Researcher: The target is a PadR family transcriptional regulator from Blautia, possibly just one domain of it.

Target sequence: MGEKTLRLDIISMIILKLLSGKEAYAYEIMQEMDQTFNGLLTIQRGTIYPALYRMEEEGLITGQKRLTGKRMERVYYHIEPKGYEELEKLSKKCLELTETLQFFLKQDQGFTSDMRNVK

Starting minibinder: SDDEKKKKRILKFAVKFMIEVIDDLEDIADDFNMPEEIRKAIKKIAKALDKNKDNRKKVRKVAKKLLKLVRLLLGGVIGKKLLVNQ

Structure prediction before any mutation:
Amino acid sequence: MGEKTLRLDIISMIILKLLSGKEAYAYEIMQEMDQTFNGLLTIQRGTIYPALYRMEEEGLITGQKRLTGKRMERVYYHIEPKGYEELEKLSKKCLELTETLQFFLKQDQGFTSDMRNVK
Amino acid sequence: SDDEKKKKRILKFAVKFMIEVIDDLEDIADDFNMPEEIRKAIKKIAKALDKNKDNRKKVRKVAKKLLKLVRLLLGGVIGKKLLVNQ
């Protein structure tokens, strides 16, 4: 099951990052993701709910039922201390992905100067 | 020579790594309902890599395109903008 680790890492990292700033229920998480990435990363319901379930089982987040408005019962998620630790690990892992590609590119170009263009 | 053996080893590692990244991006494309233009770009990169996996110069061009795509899609998540803590 290691072959899907990067995919799950990305989903988990985005959710944890969003929850690190506030508590939110699933719809709010989906909306914040869409706004943050200008529609390039629009997570689907069939993906977010299994991810939230797994992350809660792992102790990264905790969901709690709350009444919102009149009769709307929603599960609000809160990031746990273990979730902050996981966010740090995932962020480093994903950063290493881009650094690996950059390392390969530097090996073939012979550049040693400040020609690097971080965008 | 030892230099050429090292370069060949690095090329094989880079190609294998890039295949894994491309496969993950294709899976993510469905999870995140990516625009068709982005999906086509991923497929183009995959085809170019498969066609040119033994050509160092062409693999380097594919790696540049893949890096750009990864930064476009995930830069806000894995870049310095999203790694700033409160």

Modeller: All the structures and outcomes here come from computation, and none has been checked by experiment.

Researcher: What do F32L in the binder's first helix and K64R in its third do?

Modeller: Predicted affinity rises, making this design the incumbent. Phe32 touched the target's Ile11, Ile14, Met33, Leu41 and Ile43. The smaller Leu32 retains just Leu41 and the backbone hydrogen bond to Thr42, while Arg64 meets target Leu105 as lysine did. Leucine may fit more comfortably, but neither mutation can be credited alone.

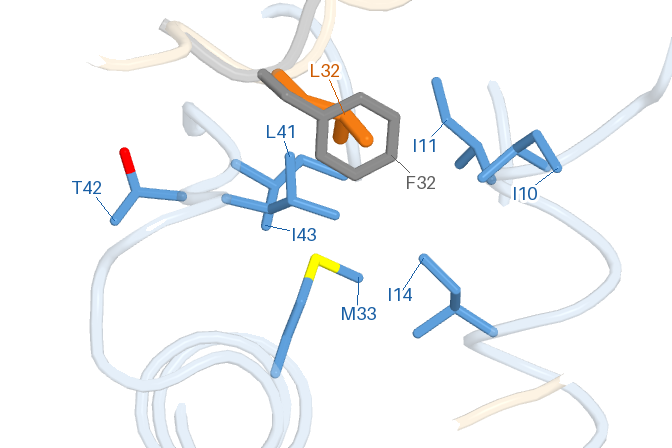
F32L near target Ile11, Met33, Leu41 and Thr42, with the old side chain gray, the new one orange and target residues blue. In every panel, a dashed line is a polar contact in that particular model; some don't hold up in repeat predictions, and the text doesn't count them.

Researcher: And R71D with L74Y, both in helix 3?

Modeller: The modelled interaction is about as strong, so the incumbent stays. Asp71 gives up arginine's faint contact with target Gln102. Tyr74 extends beyond leucine's partner, Ile10, to the target's Leu8, Met13 and Cys94. There seems to be room for a ring, though the pair gains nothing overall.

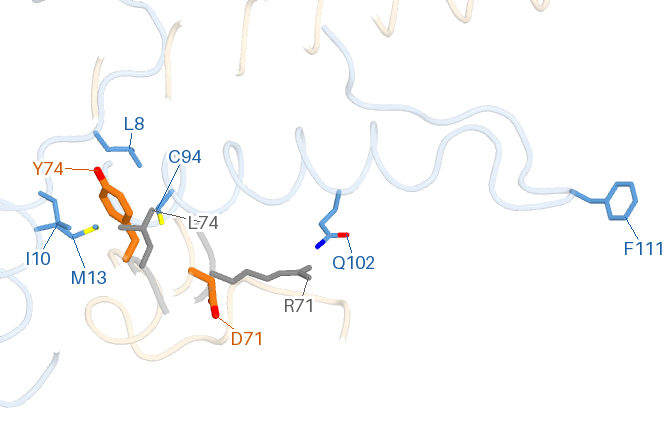
L74Y and R71D with target Leu8, Ile10, Met13, Cys94 and Gln102.

Researcher: What about F17H in helix 1, plus M34L in the following loop?

Modeller: They are predicted to destabilize the complex and are dropped. Phe17 lay against the target's Leu6, Leu97, Thr100 and Leu101. The binder now shifts, His17 meets Phe104 instead, and residue 34 trades target Leu41 for Ile10. Polar histidine probably suits that largely hydrophobic patch poorly, although M34L may contribute.

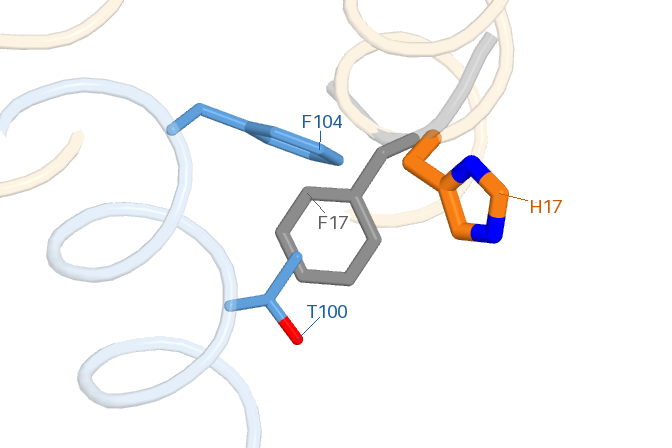
F17H near target Thr100 and Phe104, with the old binder laid onto the new pose.

Researcher: Does N85Q, in helix 4, matter?

Modeller: Predicted affinity hardly moves, and the incumbent stands. The pose shifts, but neither amide side chain makes lasting contact with the target.

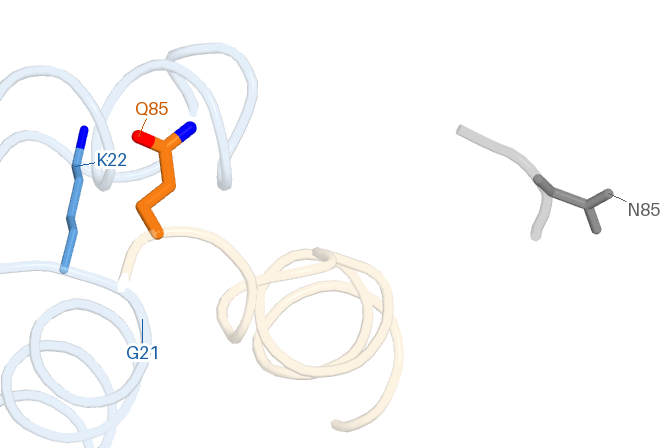
N85Q near target Gly21 and Lys22, with the old binder overlaid on the new pose.

Researcher: How does L32H fare alongside R60K in helix 3?

Modeller: The modelled interaction gets much weaker, so both are discarded. In a shifted pose, His32 only grazes the target's Ile11 and Thr47, losing Leu41 and the backbone bond to Thr42. Lys60 preserves the salt bridge to target Asp108 while exchanging Leu105 for Phe104. I suspect the polar ring at a hydrophobic site, but its effect isn't isolated.

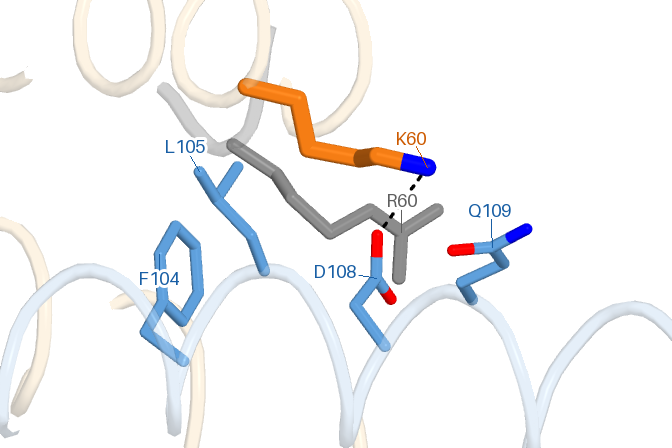
R60K with target Phe104, Leu105 and Asp108.

Researcher: What happens with R56F in helix 3?

Modeller: It is computed to be roughly neutral and isn't kept. Arg56 only brushed target Asp108, whereas Phe56 rests against target Phe104. Aromatic rings often pair well, but this pairing brings no evident benefit.

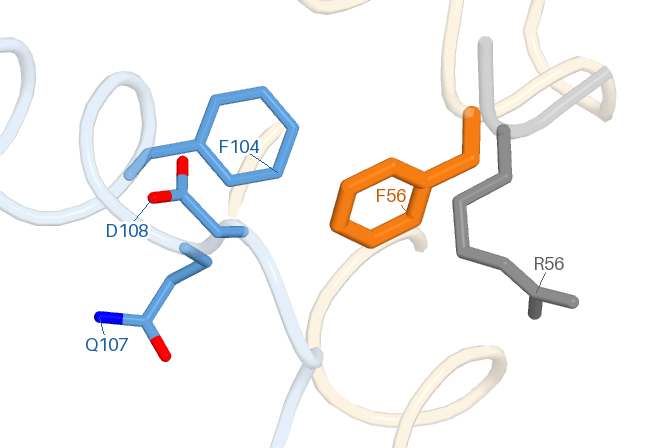
R56F beside target Phe104, Gln107 and Asp108.

Researcher: And R64Y with L67I, on the same helix?

Modeller: Predicted affinity falls sharply, and the incumbent remains. Tyr64 still meets target Leu105. Ile67 keeps leucine's contact with target Leu101 but swaps Thr98 for Gln102 and Leu105, and binder Ala63 loses target Phe104. A bulky ring or isoleucine's branch near the backbone might disturb how the helix sits, though the contacts don't explain so large a drop.

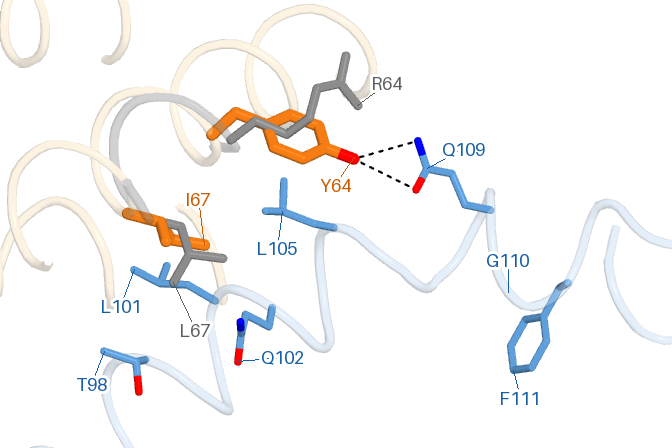
L67I and R64Y with target Thr98, Leu101, Gln102 and Leu105.

Researcher: What does G76P do, late in helix 3?

Modeller: It is predicted to stabilize the complex and joins the incumbent. Gly76 scarcely reached target Lys17, while Pro76 sits against target Phe37. The pose shifts, bringing binder Lys6 to target Phe111 and binder Leu82 to target Leu95. Proline often disrupts helices, but here its nonpolar ring and stiffer backbone may help seat the binder.

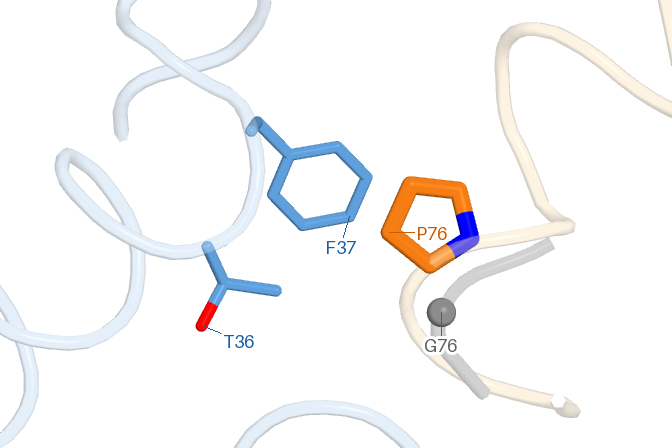
G76P next to target Thr36 and Phe37.

Researcher: How about D27E in helix 1 with N85A?

Modeller: Computed affinity stays about level, so neither is adopted. Asp27 touched target Met1, and the longer Glu27 forms a salt bridge with target Arg7. Ala85, like asparagine, has no steady partner. The charge pair may be too exposed to water to add much.

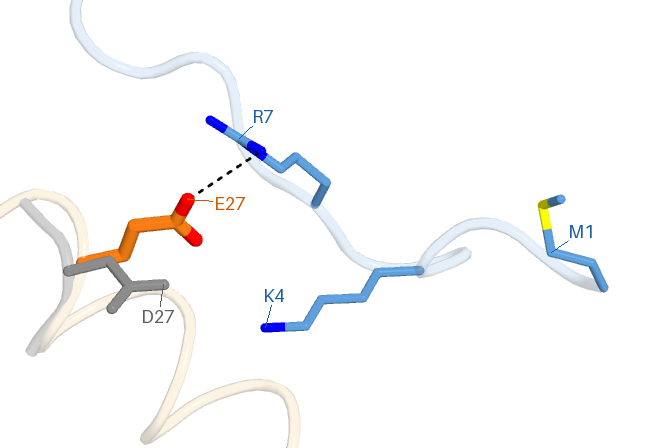
D27E with target Met1, Lys4 and Arg7.

Researcher: What comes of K7Q and L11G in helix 1?

Modeller: The modelled interaction is essentially unchanged, as is the incumbent. Lys7 leaned on target Phe111, whereas Gln7 just skims Gln107. Gly11 loses leucine's contact with target Phe104. Removing hydrophobic contact usually costs something, so these contacts may be peripheral.

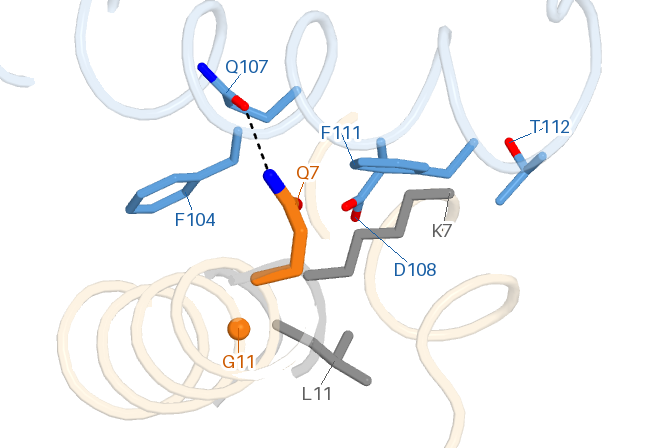
K7Q and L11G near target Phe104, Gln107 and Phe111.

Researcher: And K7E with L25E, also in helix 1?

Modeller: The pair is computed to be strongly unfavorable and is dropped. No reliable pose emerges, so new contacts can't be read. Lys7 had touched target Phe111, while Leu25 had no steady target partner. Since glutamine was tolerated at 7, losing lysine seems an insufficient explanation. Negative charge there, or damage to the binder's own fold at 25, could be responsible.

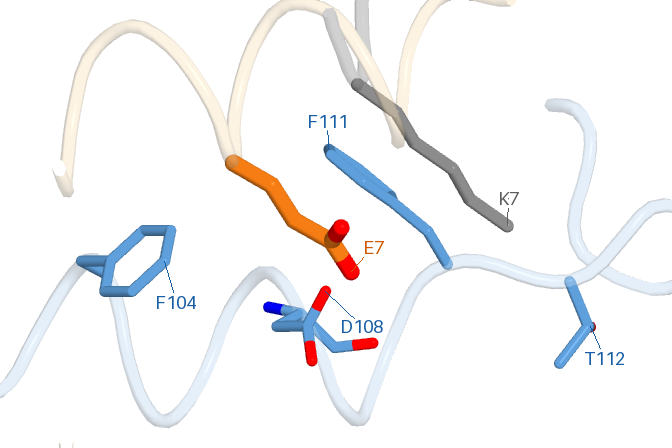
K7E laid onto the earlier design's pose, near target Phe104, Asp108 and Phe111.

Researcher: What about D3K and I10L, near the binder's N-terminus?

Modeller: Predicted affinity is much the same, and the incumbent holds. Lys3 loses aspartate's contact with target Arg116. Leu10 meets the target's Phe104 and Gln107 just as isoleucine did, suggesting that either hydrophobic shape serves.

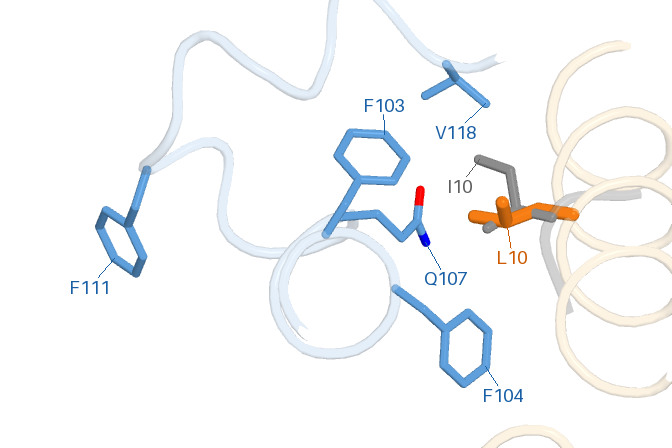
I10L with target Phe103, Phe104 and Gln107.

Researcher: Does N85Q behave differently with Pro76 present?

Modeller: Again it is computed to be about neutral and is left out. Residue 85 still has no stable target contact, which fits its tolerance of substitution.

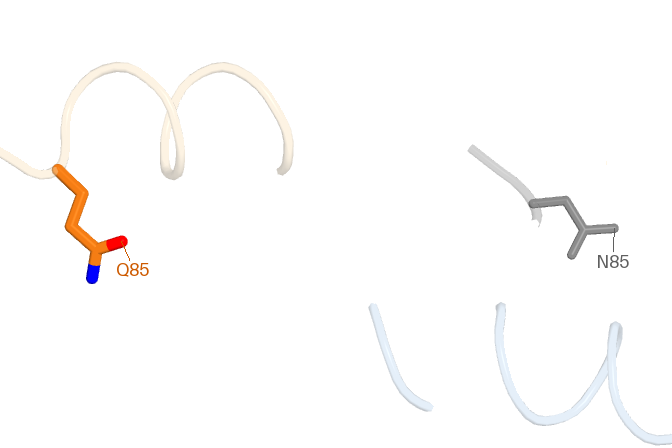
N85Q with the old binder laid onto the new pose and no target residue close enough to draw.

Researcher: And F13Y in helix 1?

Modeller: Modelled binding shows no clear change, so Phe13 stays. It was only marginally in touch with target Thr100, and tyrosine's added hydroxyl finds no lasting partner on the target.

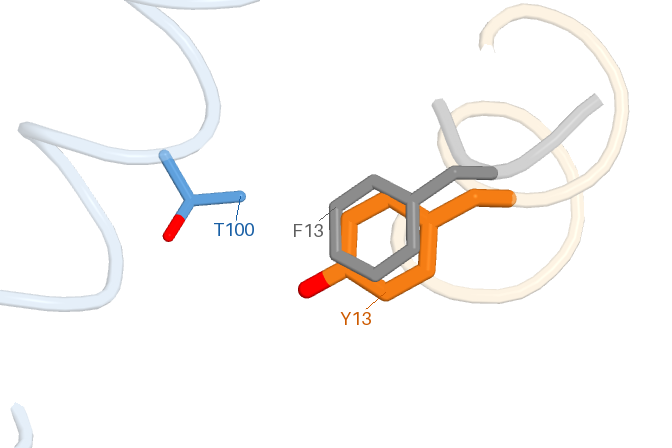
F13Y near target Thr100.

Researcher: What do D23H and D24V do, further along that helix?

Modeller: The modelled interaction gets weaker, and they aren't retained. His23 brushes the target's Glu3 and Lys4, where aspartate had no steady contact. Val24 nestles against the target's Leu6 and Leu8, replacing light contacts with Thr5, Leu6 and Arg7. Removing negative charge near the target's Lys4 and Arg7 may outweigh the added packing.

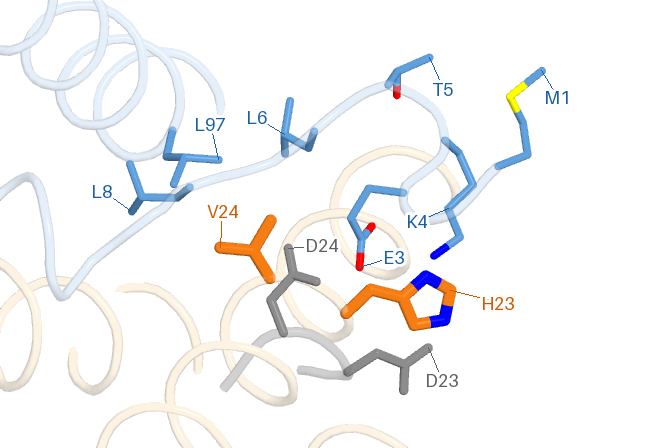
D24V and D23H with target Glu3, Lys4, Thr5, Leu6 and Leu8.

Researcher: How does A14M in helix 1 do with R60Q?

Modeller: Predicted affinity rises, and both enter the incumbent. Ala14 reached only target Phe104, while the longer Met14 also covers Thr100 and Leu101, which binder Met18 no longer touches. Gln60 gives up arginine's Leu105 contact and Asp108 salt bridge, but hydrogen-bonds to the backbone of target Phe104 and lies against that residue and Asp108. Fuller packing, the new bond or both could explain the gain.

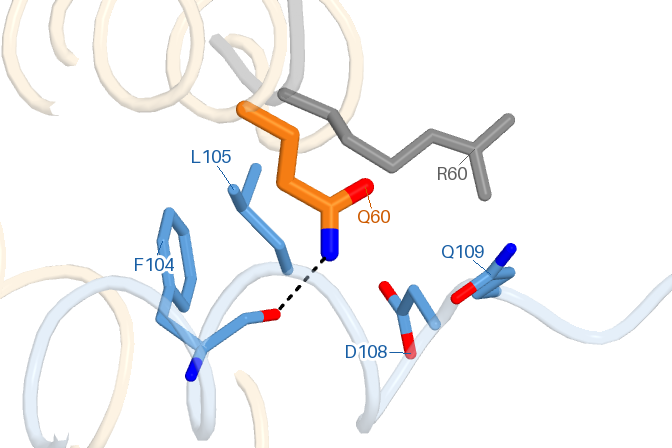
R60Q with target Phe104, Leu105 and Asp108.

Researcher: Which design is best overall?

Modeller: That one, carrying A14M, F32L, R60Q, K64R and G76P. Its predicted affinity is far above the starting design's, and its interface is modelled with confidence.

Final sequence: SDDEKKKKRILKFMVKFMIEVIDDLEDIADDLNMPEEIRKAIKKIAKALDKNKDNRKKVQKVARKLLKLVRLLLGPVIGKKLLVNQ

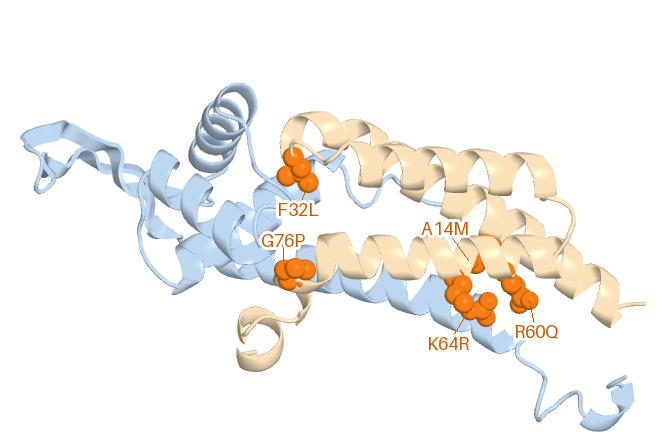
The whole final complex, with the target pale blue, the binder pale orange and side chains that differ from the start as orange spheres.

Researcher: So what does this target want from a binder?

Modeller: The predictions favor hydrophobic coverage of two regions. The target helix bearing Leu97, Leu101, Phe104 and Leu105 takes nonpolar side chains from binder Ile10, Met14, Phe17, Val21, Val59, Ala63, Leu66, Leu67 and Val70. The target surface around Ile10, Met13, Phe37, Leu40 and Leu41 takes binder Ile28, Leu32, Met34, Pro35, Leu74, Pro76 and Val77. Of the retained mutations, only proline at 76 shows its benefit alone.

At the edges, the predictions favor keeping the binder's backbone bonds to target Thr42, acidic residues near target Lys4 and Arg7, and glutamine at binder position 60 with arginine at 64.

They argue against histidine at binder positions 17 or 32, and against combining Tyr64 with Ile67, Glu7 with Glu25, or His23 with Val24. Each of these warnings comes from paired mutations, so individual blame is uncertain. Extra contacts alone, as with Phe56, need not raise predicted affinity.